Student: The target is an EthD domain-containing protein: MPTKITVLFDNPVDPQAFEEAYAGHLDLARALPGLQRLEAAKVWPKEDGSPTPAYRIVDLYFTDYDSASAAVTTPEAGAWFGDVQRLGTAGFKAIFFDVEESS

The starting nanobody, numbered sequentially, is: QVQLVESGGGVVQPGRSLRLSCAASGFTSSINMEGWYRQAPGKQRELVASIFSNGDVANYADSVKGRFTISRDNSKNTMYLQMNSLKPEDTAVYYCAKLHREGAVITNYWGQGTQVTVSS

Folding the sequences together gives this model.
Amino acid sequence: MPTKITVLFDNPVDPQAFEEAYAGHLDLARALPGLQRLEAAKVWPKEDGSPTPAYRIVDLYFTDYDSASAAVTTPEAGAWFGDVQRLGTAGFKAIFFDVEESS
Amino acid sequence: QVQLVESGGGVVQPGRSLRLSCAASGFTSSINMEGWYRQAPGKQRELVASIFSNGDVANYADSVKGRFTISRDNSKNTMYLQMNSLKPEDTAVYYCAKLHREGAVITNYWGQGTQVTVSS
């Protein structure tokens, strides 16, 4: 089954500082072995400025569960996850998914 | 059930050395990357060094290359940071961190931190 890993970043204390630090993050993600596709997105802000359910997401697509599982054990994943931890000091989650449908 | 315990912080003069330890318990090996981070007053937390469980070094911050060495002792499930040639700029709370995978979810765990102060 096609598989993706999603990283959800929680709202940072300082969004401007986060955006400056975020430069170069996707280059680390692109280096993951077996990566088929990458999507990065920023959550739309609320009109009142209150916290959203997440701040940014990164979706990483792989052929199957085994290829995604193998990728996260590589040196490239170490660099990428280290950067996720550096950026996500306000919190983050990384979740594996079966991709049941794509158009 | 997972636990990270840092030790080895203190107050030292510039040019001296410290060795930090991080003992881990309760972690599975499904994600085997861990690291040291630091946070100085009024600054964001930053990566210092990271290592895989097999002992291969993944990264060093440019500011510490050549002075700091990350290592692991797998028999003790303990990660180390050897900090040589310490500078006042290295003053911070140092945290160990480890990614833990429980099925389909990877979560980040932090230790409580250990203070390192390089002064006078």
């Amino acid at each position: 089954m096609p598989t993706k890993i999603t990283v959800l970043f929680d709202n940072p204390v300082d969004p401007q500082a986060f955006e400056e630090a975020y430069a170069g993050h996707l280059d680390l993600a692109r280096a993951l072995p077996g990566l088929q596709r990458l999507e990065a997105a920023k959550v739309w802000p609320k009109e009142d400025g209150s916290p959203t359910p997440a701040y940014r997401i990164v979706d990483l697509y792989f052929t199957d569960y085994d290829s995604a599982s193998a990728a996260v054990t590589t040196p490239e994943a170490g660099a990428w996850f280290g950067d996720v931890q550096r950026l996500g000091t306000a919190g983050f989650k990384a979740i594996f998914f079966d991709v049941e449908e794509s158009s | 059930q997972v636990q990270l315990v840092e030790s080895g912080g203190g107050v030292v003069q510039p040019g001296r050395s410290l060795r930090l330890s991080c003992a881990a318990s309760g972690f599975t090996s499904s994600i085997n990357m861990e690291g040291w981070y630091r946070q100085a007053p009024g600054k964001q937390r930053e990566l210092v060094a990271s290592i895989f469980s097999n002992g291969d070094v993944a990264n060093y911050a440019d500011s510490v290359k050549g002075r700091f060495t990350i290592s692991r002792d797998n028999s003790k499930n303990t990660m180390y940071l050897q900090m040589n040639s310490l500078k006042p700029e290295d003053t911070a709370v140092y945290y160990c961190a480890k990614l833990h995978r429980e099925g389909a979810v990877i979560t980040n765990y932090w230790g409580q931190g250990t203070q390192v102060t390089v002064s006078s």

Tutor: All structures and binding effects here are computed predictions, not measurements.

Student: Binder M33 touches target G78, R101 hydrogen-bonds to target Y65 and S69 and touches F96, and N108 hydrogen-bonds to target Q85 and touches F92. Does M33→N + R101→D + N108→F favour binding?

Tutor: It is predicted to disfavour it. No reliable pose emerges, so the contacts cannot say which substitution is responsible.

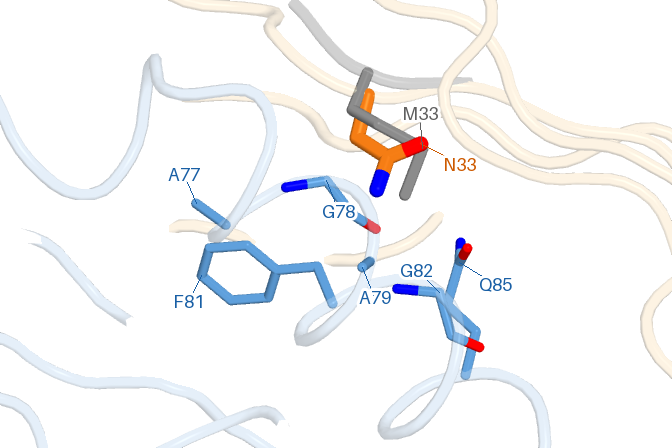
M33→N overlaid on the earlier pose near target G78, F81 and Q85, with the old side chain gray, the new orange and the target blue. Only one of the repeated predictions is pictured each time, with dashes for its possible hydrogen bonds; a bond that most other predictions lack is treated as absent in the text.

Student: Does R101→G alone, removing the side chain that reaches target Y65, S69 and F96, make a worse binder than the baseline?

Tutor: Yes, predicted binding is worse, again without a reliable pose. Arginine's hydrogen bonds probably help anchor CDR3.

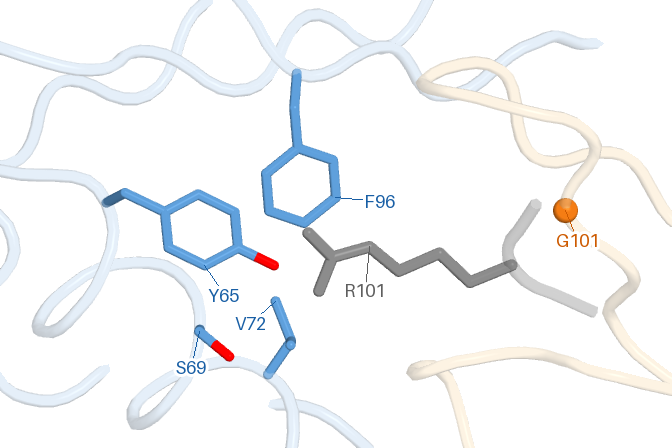
R101→G beside target Y65, S69 and F96.

Student: N54 in CDR2 has no steady target contact. Would N54→A make the complex more or less stable?

Tutor: More stable in the model, so this becomes the baseline. A54 makes no steady contact either. Framework Y37 and R45 gain contacts with target T89, suggesting an indirect effect.

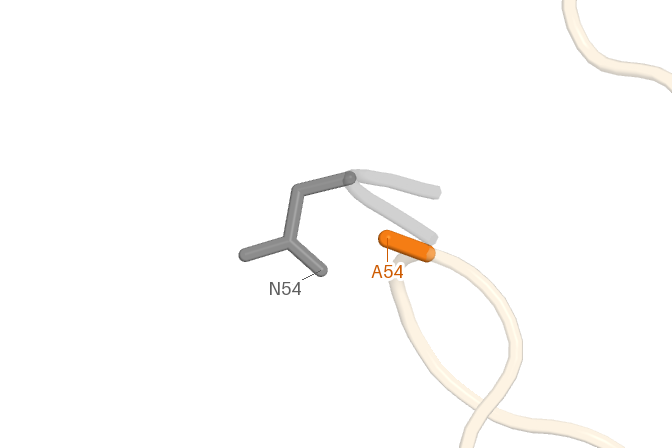
N54→A, with no target residue close enough to draw.

Student: L99 in CDR3 rests against target F81 and F92. Does L99→A favour binding?

Tutor: The prediction disfavours it. Alanine keeps F81 but loses F92, and binder F52 leaves target T74. In this background, the shorter side chain probably leaves hydrophobic surface uncovered.

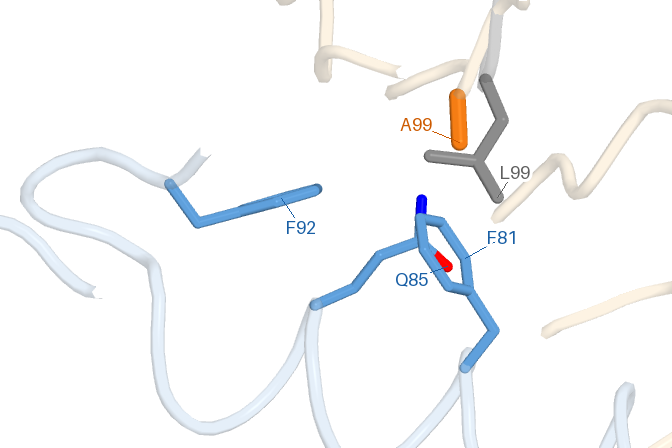
L99→A beside target F81, Q85 and F92.

Student: G55 in CDR2 has no steady contact, while A104 in CDR3 pairs backbones with target F96. Is binding worse after G55→A + A104→G?

Tutor: No, it is predicted to be better, and both carry forward. G104 keeps the backbone hydrogen bond, and binder A55 and V57 now meet target P75, though some other contacts disappear. Covering that proline may help, but neither substitution is tested alone.

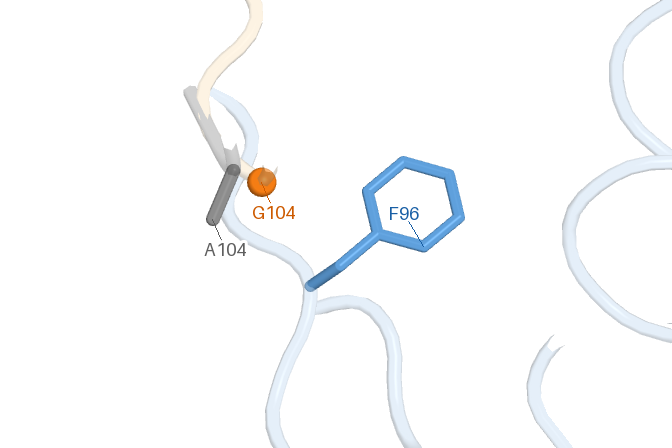
A104→G beside target F96.

Student: I31 in CDR1 touches target F81, R101 holds target Y65 and F96, and E102 has no steady partner. Would I31→F + R101→L + E102→R stabilise the complex?

Tutor: It comes out less stable in the model. F31 keeps target F81, but neither L101 nor R102 makes steady contact. Losing arginine's hydrogen bond is a plausible cause.

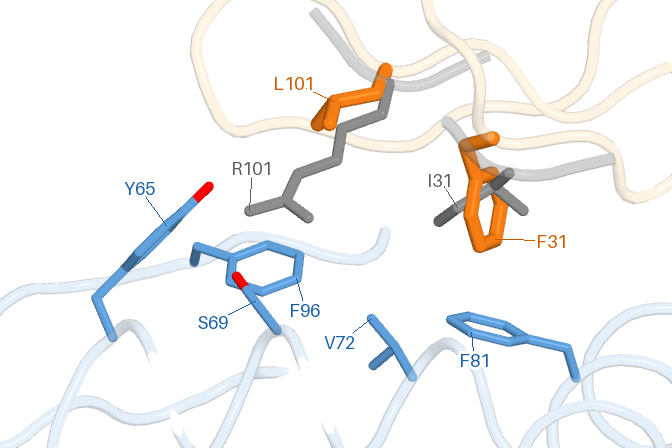
R101→L and I31→F near target Y65, F81 and F96.

Student: M33 now touches target F81 and Q85, R101 holds target Y65 and F96, and G104 bonds to the latter's backbone. Does M33→F + R101→W + G104→A favour binding?

Tutor: It strongly disfavours predicted binding. F33 reaches more of the target helix, adding G78 and G82, and A104 keeps the backbone bond, but W101 has no steady contact. Extra aromatic bulk apparently cannot make up for the arginine.

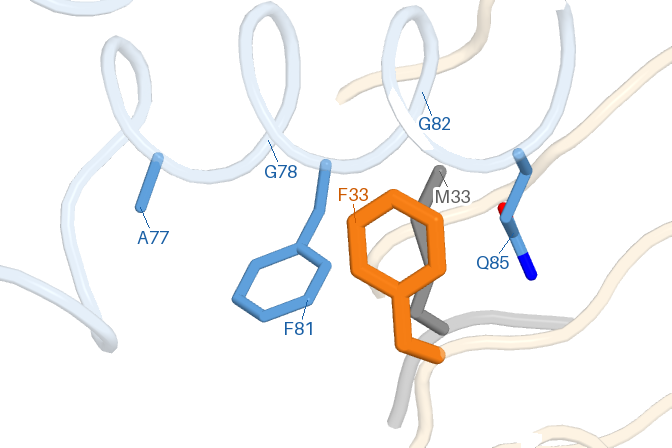
M33→F against target G78, F81, G82 and Q85.

Student: I31 touches target F81, F52 lies against target T73 and G78, and T107 grazes target K93. Is the I31→F + F52→M + T107→H mutant worse than the baseline?

Tutor: No, predicted binding is about the same, so the baseline stays. F31 adds target V72 and M52 adds target A77, while H107 has no steady partner. Losses elsewhere, including binder L99 against target F81, may offset the gains.

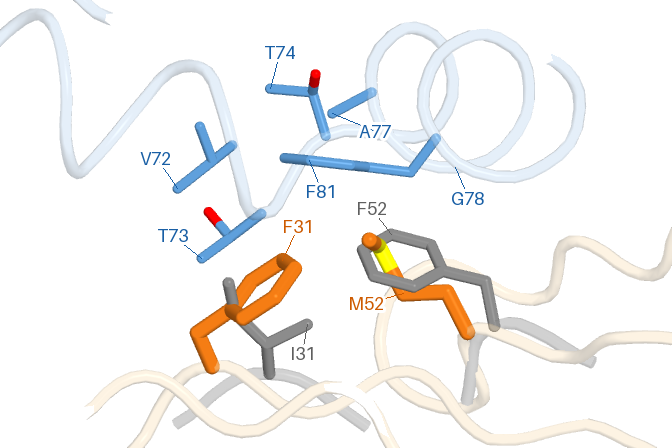
F52→M and I31→F near target V72, T73, A77 and F81.

Student: In CDR2, S50 brushes target G82 and Q85, and V57 touches target P75. Would S50→L + V57→Q make the complex more or less stable?

Tutor: Less stable, by prediction. L50 settles against G82 and Q85, but Q57 loses P75, and binder Y37 and L47 stop packing against Q85. Polar glutamine may suit the proline poorly, or leucine may displace its neighbours.

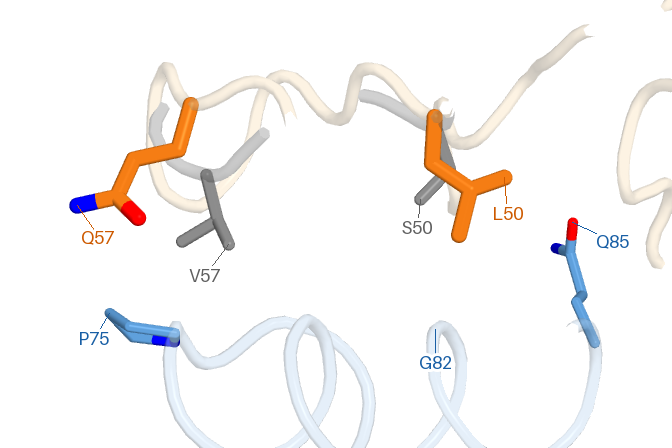
S50→L and V57→Q near target P75, G82 and Q85.

Student: S50 skims those same residues, A55 touches target P75, and I106 contacts target A94 and F96. Does S50→L + A55→R + I106→W favour binding?

Tutor: The model disfavours it heavily. L50 behaves as before, R55 retains P75, and W106 keeps its backbone bond to A94 while adding target V72 and F81. Binder F52 loses target T73. Three larger side chains may distort the fit despite their added contacts.

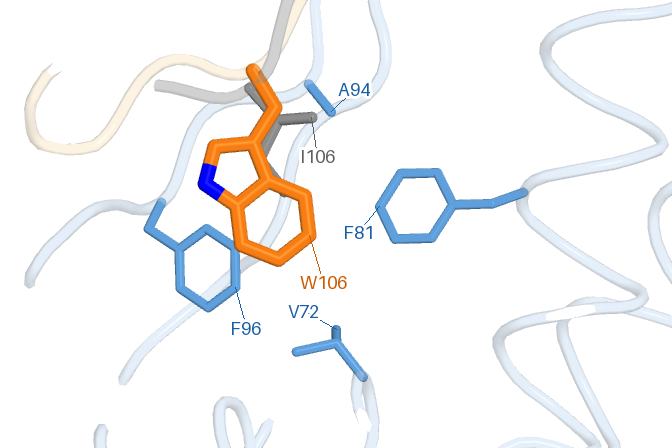
I106→W among target V72, F81, A94 and F96.

Student: L99 touches target F81 and F92, and G104 pairs with target F96. Is binding worse after L99→N + G104→M?

Tutor: Yes, it is expected to be worse. M104 keeps the backbone bond and leans on F96, which binder R101 no longer touches. N99 loses both aromatic partners, probably because a polar amide suits them poorly.

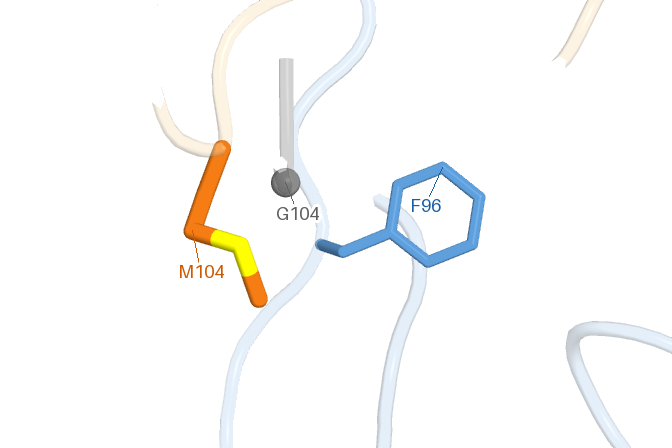
G104→M beside target F96.

Student: S50 grazes target G82 and Q85, N59 grazes target G78 and G82, and G104 bonds to target F96. Would S50→T + N59→H + G104→A stabilise the complex?

Tutor: The computed complex is less stable. T50 only brushes Q85, H59 has no steady contact, and A104 keeps its bond. Binder M33 and L47 lose Q85, and binder V57 loses target P75, which may explain the decline.

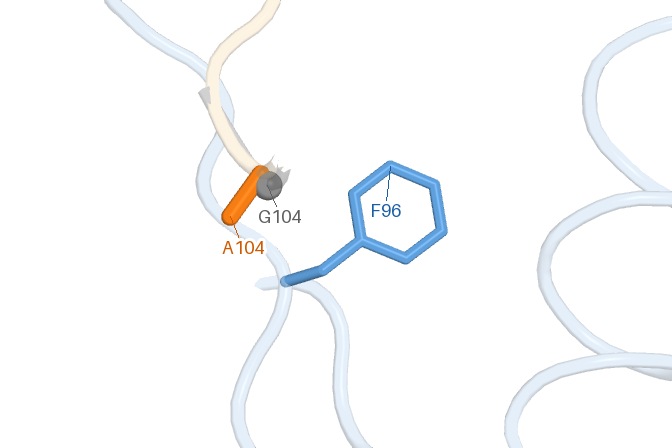
G104→A beside target F96.

Student: I31 touches target F81, M33 touches target F81 and Q85, and N108 bonds to target Q85 and touches F92. Does I31→F + M33→S + N108→Q favour binding?

Tutor: It does in the prediction, and all three join the baseline. F31 and Q108 keep their predecessors' contacts, S33 hydrogen-bonds to Q85, and binder F52 gains F81. A small hydroxyl plausibly suits Q85's amide, though the credit cannot be separated.

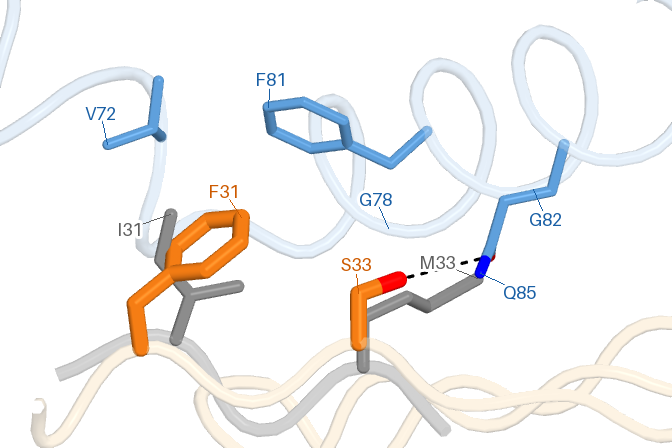
M33→S and I31→F near target V72, F81 and Q85.

Student: A54 grazes target T73, A55 sits against target T74 and P75, and V105 brushes target A94 and I95. Is binding worse after A54→T + A55→L + V105→F?

Tutor: Yes, far worse in the model. F105 rests on I95, but T54 has no steady contact and L55 keeps only P75. CDR2 may need small residues here, although these modest contact changes hardly explain so large a drop.

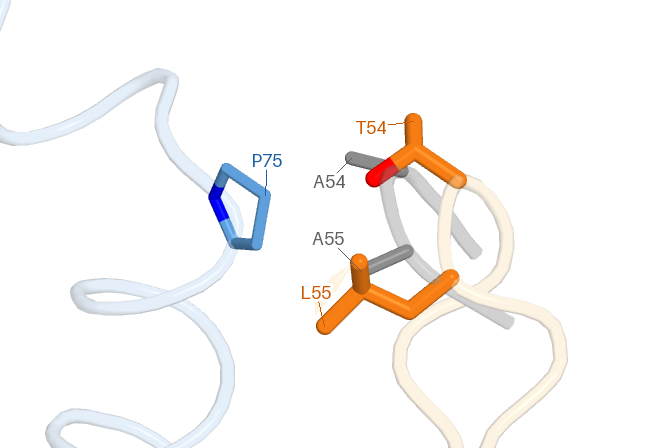
A55→L and A54→T near target P75, with the old binder overlaid on the new pose.

Student: S53 has no steady contact, while R101 bonds to target Y65 and touches F96. Would S53→V + R101→L make the complex more or less stable?

Tutor: Less stable, as modelled. V53 finds no steady partner, and L101 keeps F96 but loses the Y65 bond. This suggests that nonpolar contact alone is insufficient at 101.

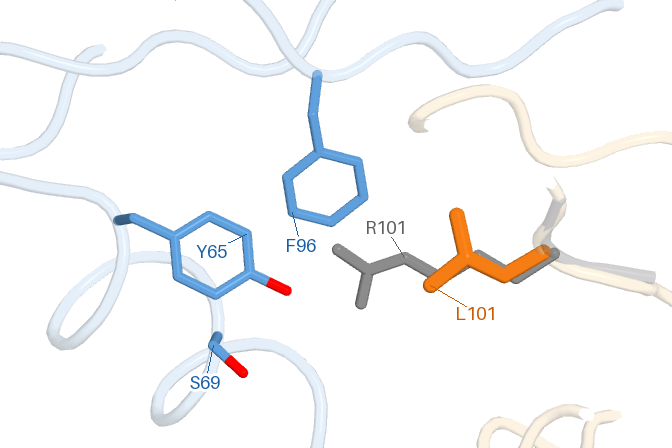
R101→L beside target Y65, S69 and F96.

Student: L99 touches target F81, Q85 and F92, H100 has no steady contact, and Q108 bonds to target Q85 and touches F92. Does L99→A + H100→L + Q108→E favour binding?

Tutor: It favours predicted binding and becomes the baseline. A99 keeps only F81, E108 keeps only F92, and L100 has no steady contact. Elsewhere, binder F31, S33 and R45 gain target V72, F81 and T89 respectively. Since L99→A alone hurts earlier, its companions or the changed background probably compensate, but the contacts do not settle how.

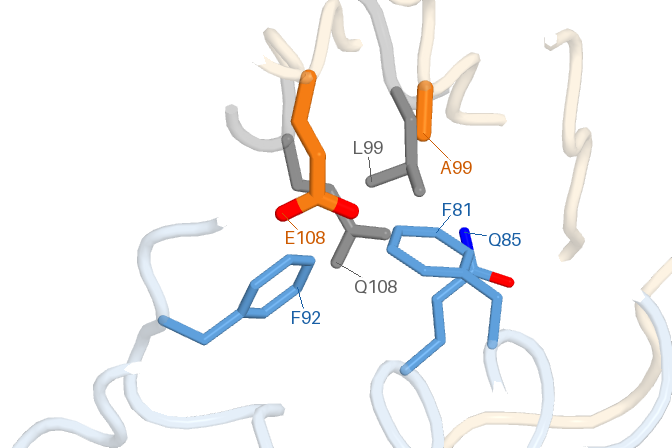
L99→A and Q108→E near target F81, Q85 and F92.

Student: Which design is best overall?

Tutor: That last mutant, predicted to bind far better than the start. It carries I31→F + M33→S + N54→A + G55→A + L99→A + H100→L + A104→G + N108→E.

Its sequence is: QVQLVESGGGVVQPGRSLRLSCAASGFTSSFNSEGWYRQAPGKQRELVASIFSAADVANYADSVKGRFTISRDNSKNTMYLQMNSLKPEDTAVYYCAKALREGGVITEYWGQGTQVTVSS

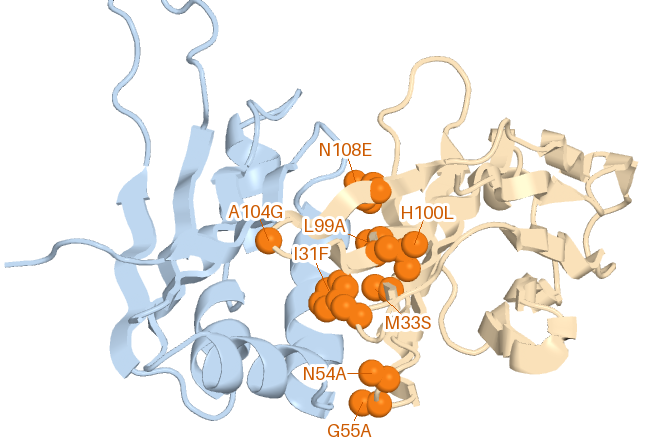
The final complex, with the target pale blue, the binder pale orange and side chains changed from the start as orange spheres.

Student: What does this target want from a binder?

Tutor: The predictions favour arginine at binder 101, reaching target Y65 and S69, and backbone pairing from binder G104 and I106 to target F96 and A94. Along the target's helices, they favour a hydrophobic residue at binder 31 against F81, serine at 33 facing Q85, and compact nonpolar residues at 54, 55 and 57 around T73 to P75. Binder F52 covers target A77 and G78, while the framework meets target T89.

They disfavour every mutant that replaces R101, and those with a polar residue at 99 or larger side chains at 50, 55, 57 or 106. Most of those substitutions come in groups, so these warnings are less certain than the preference for arginine.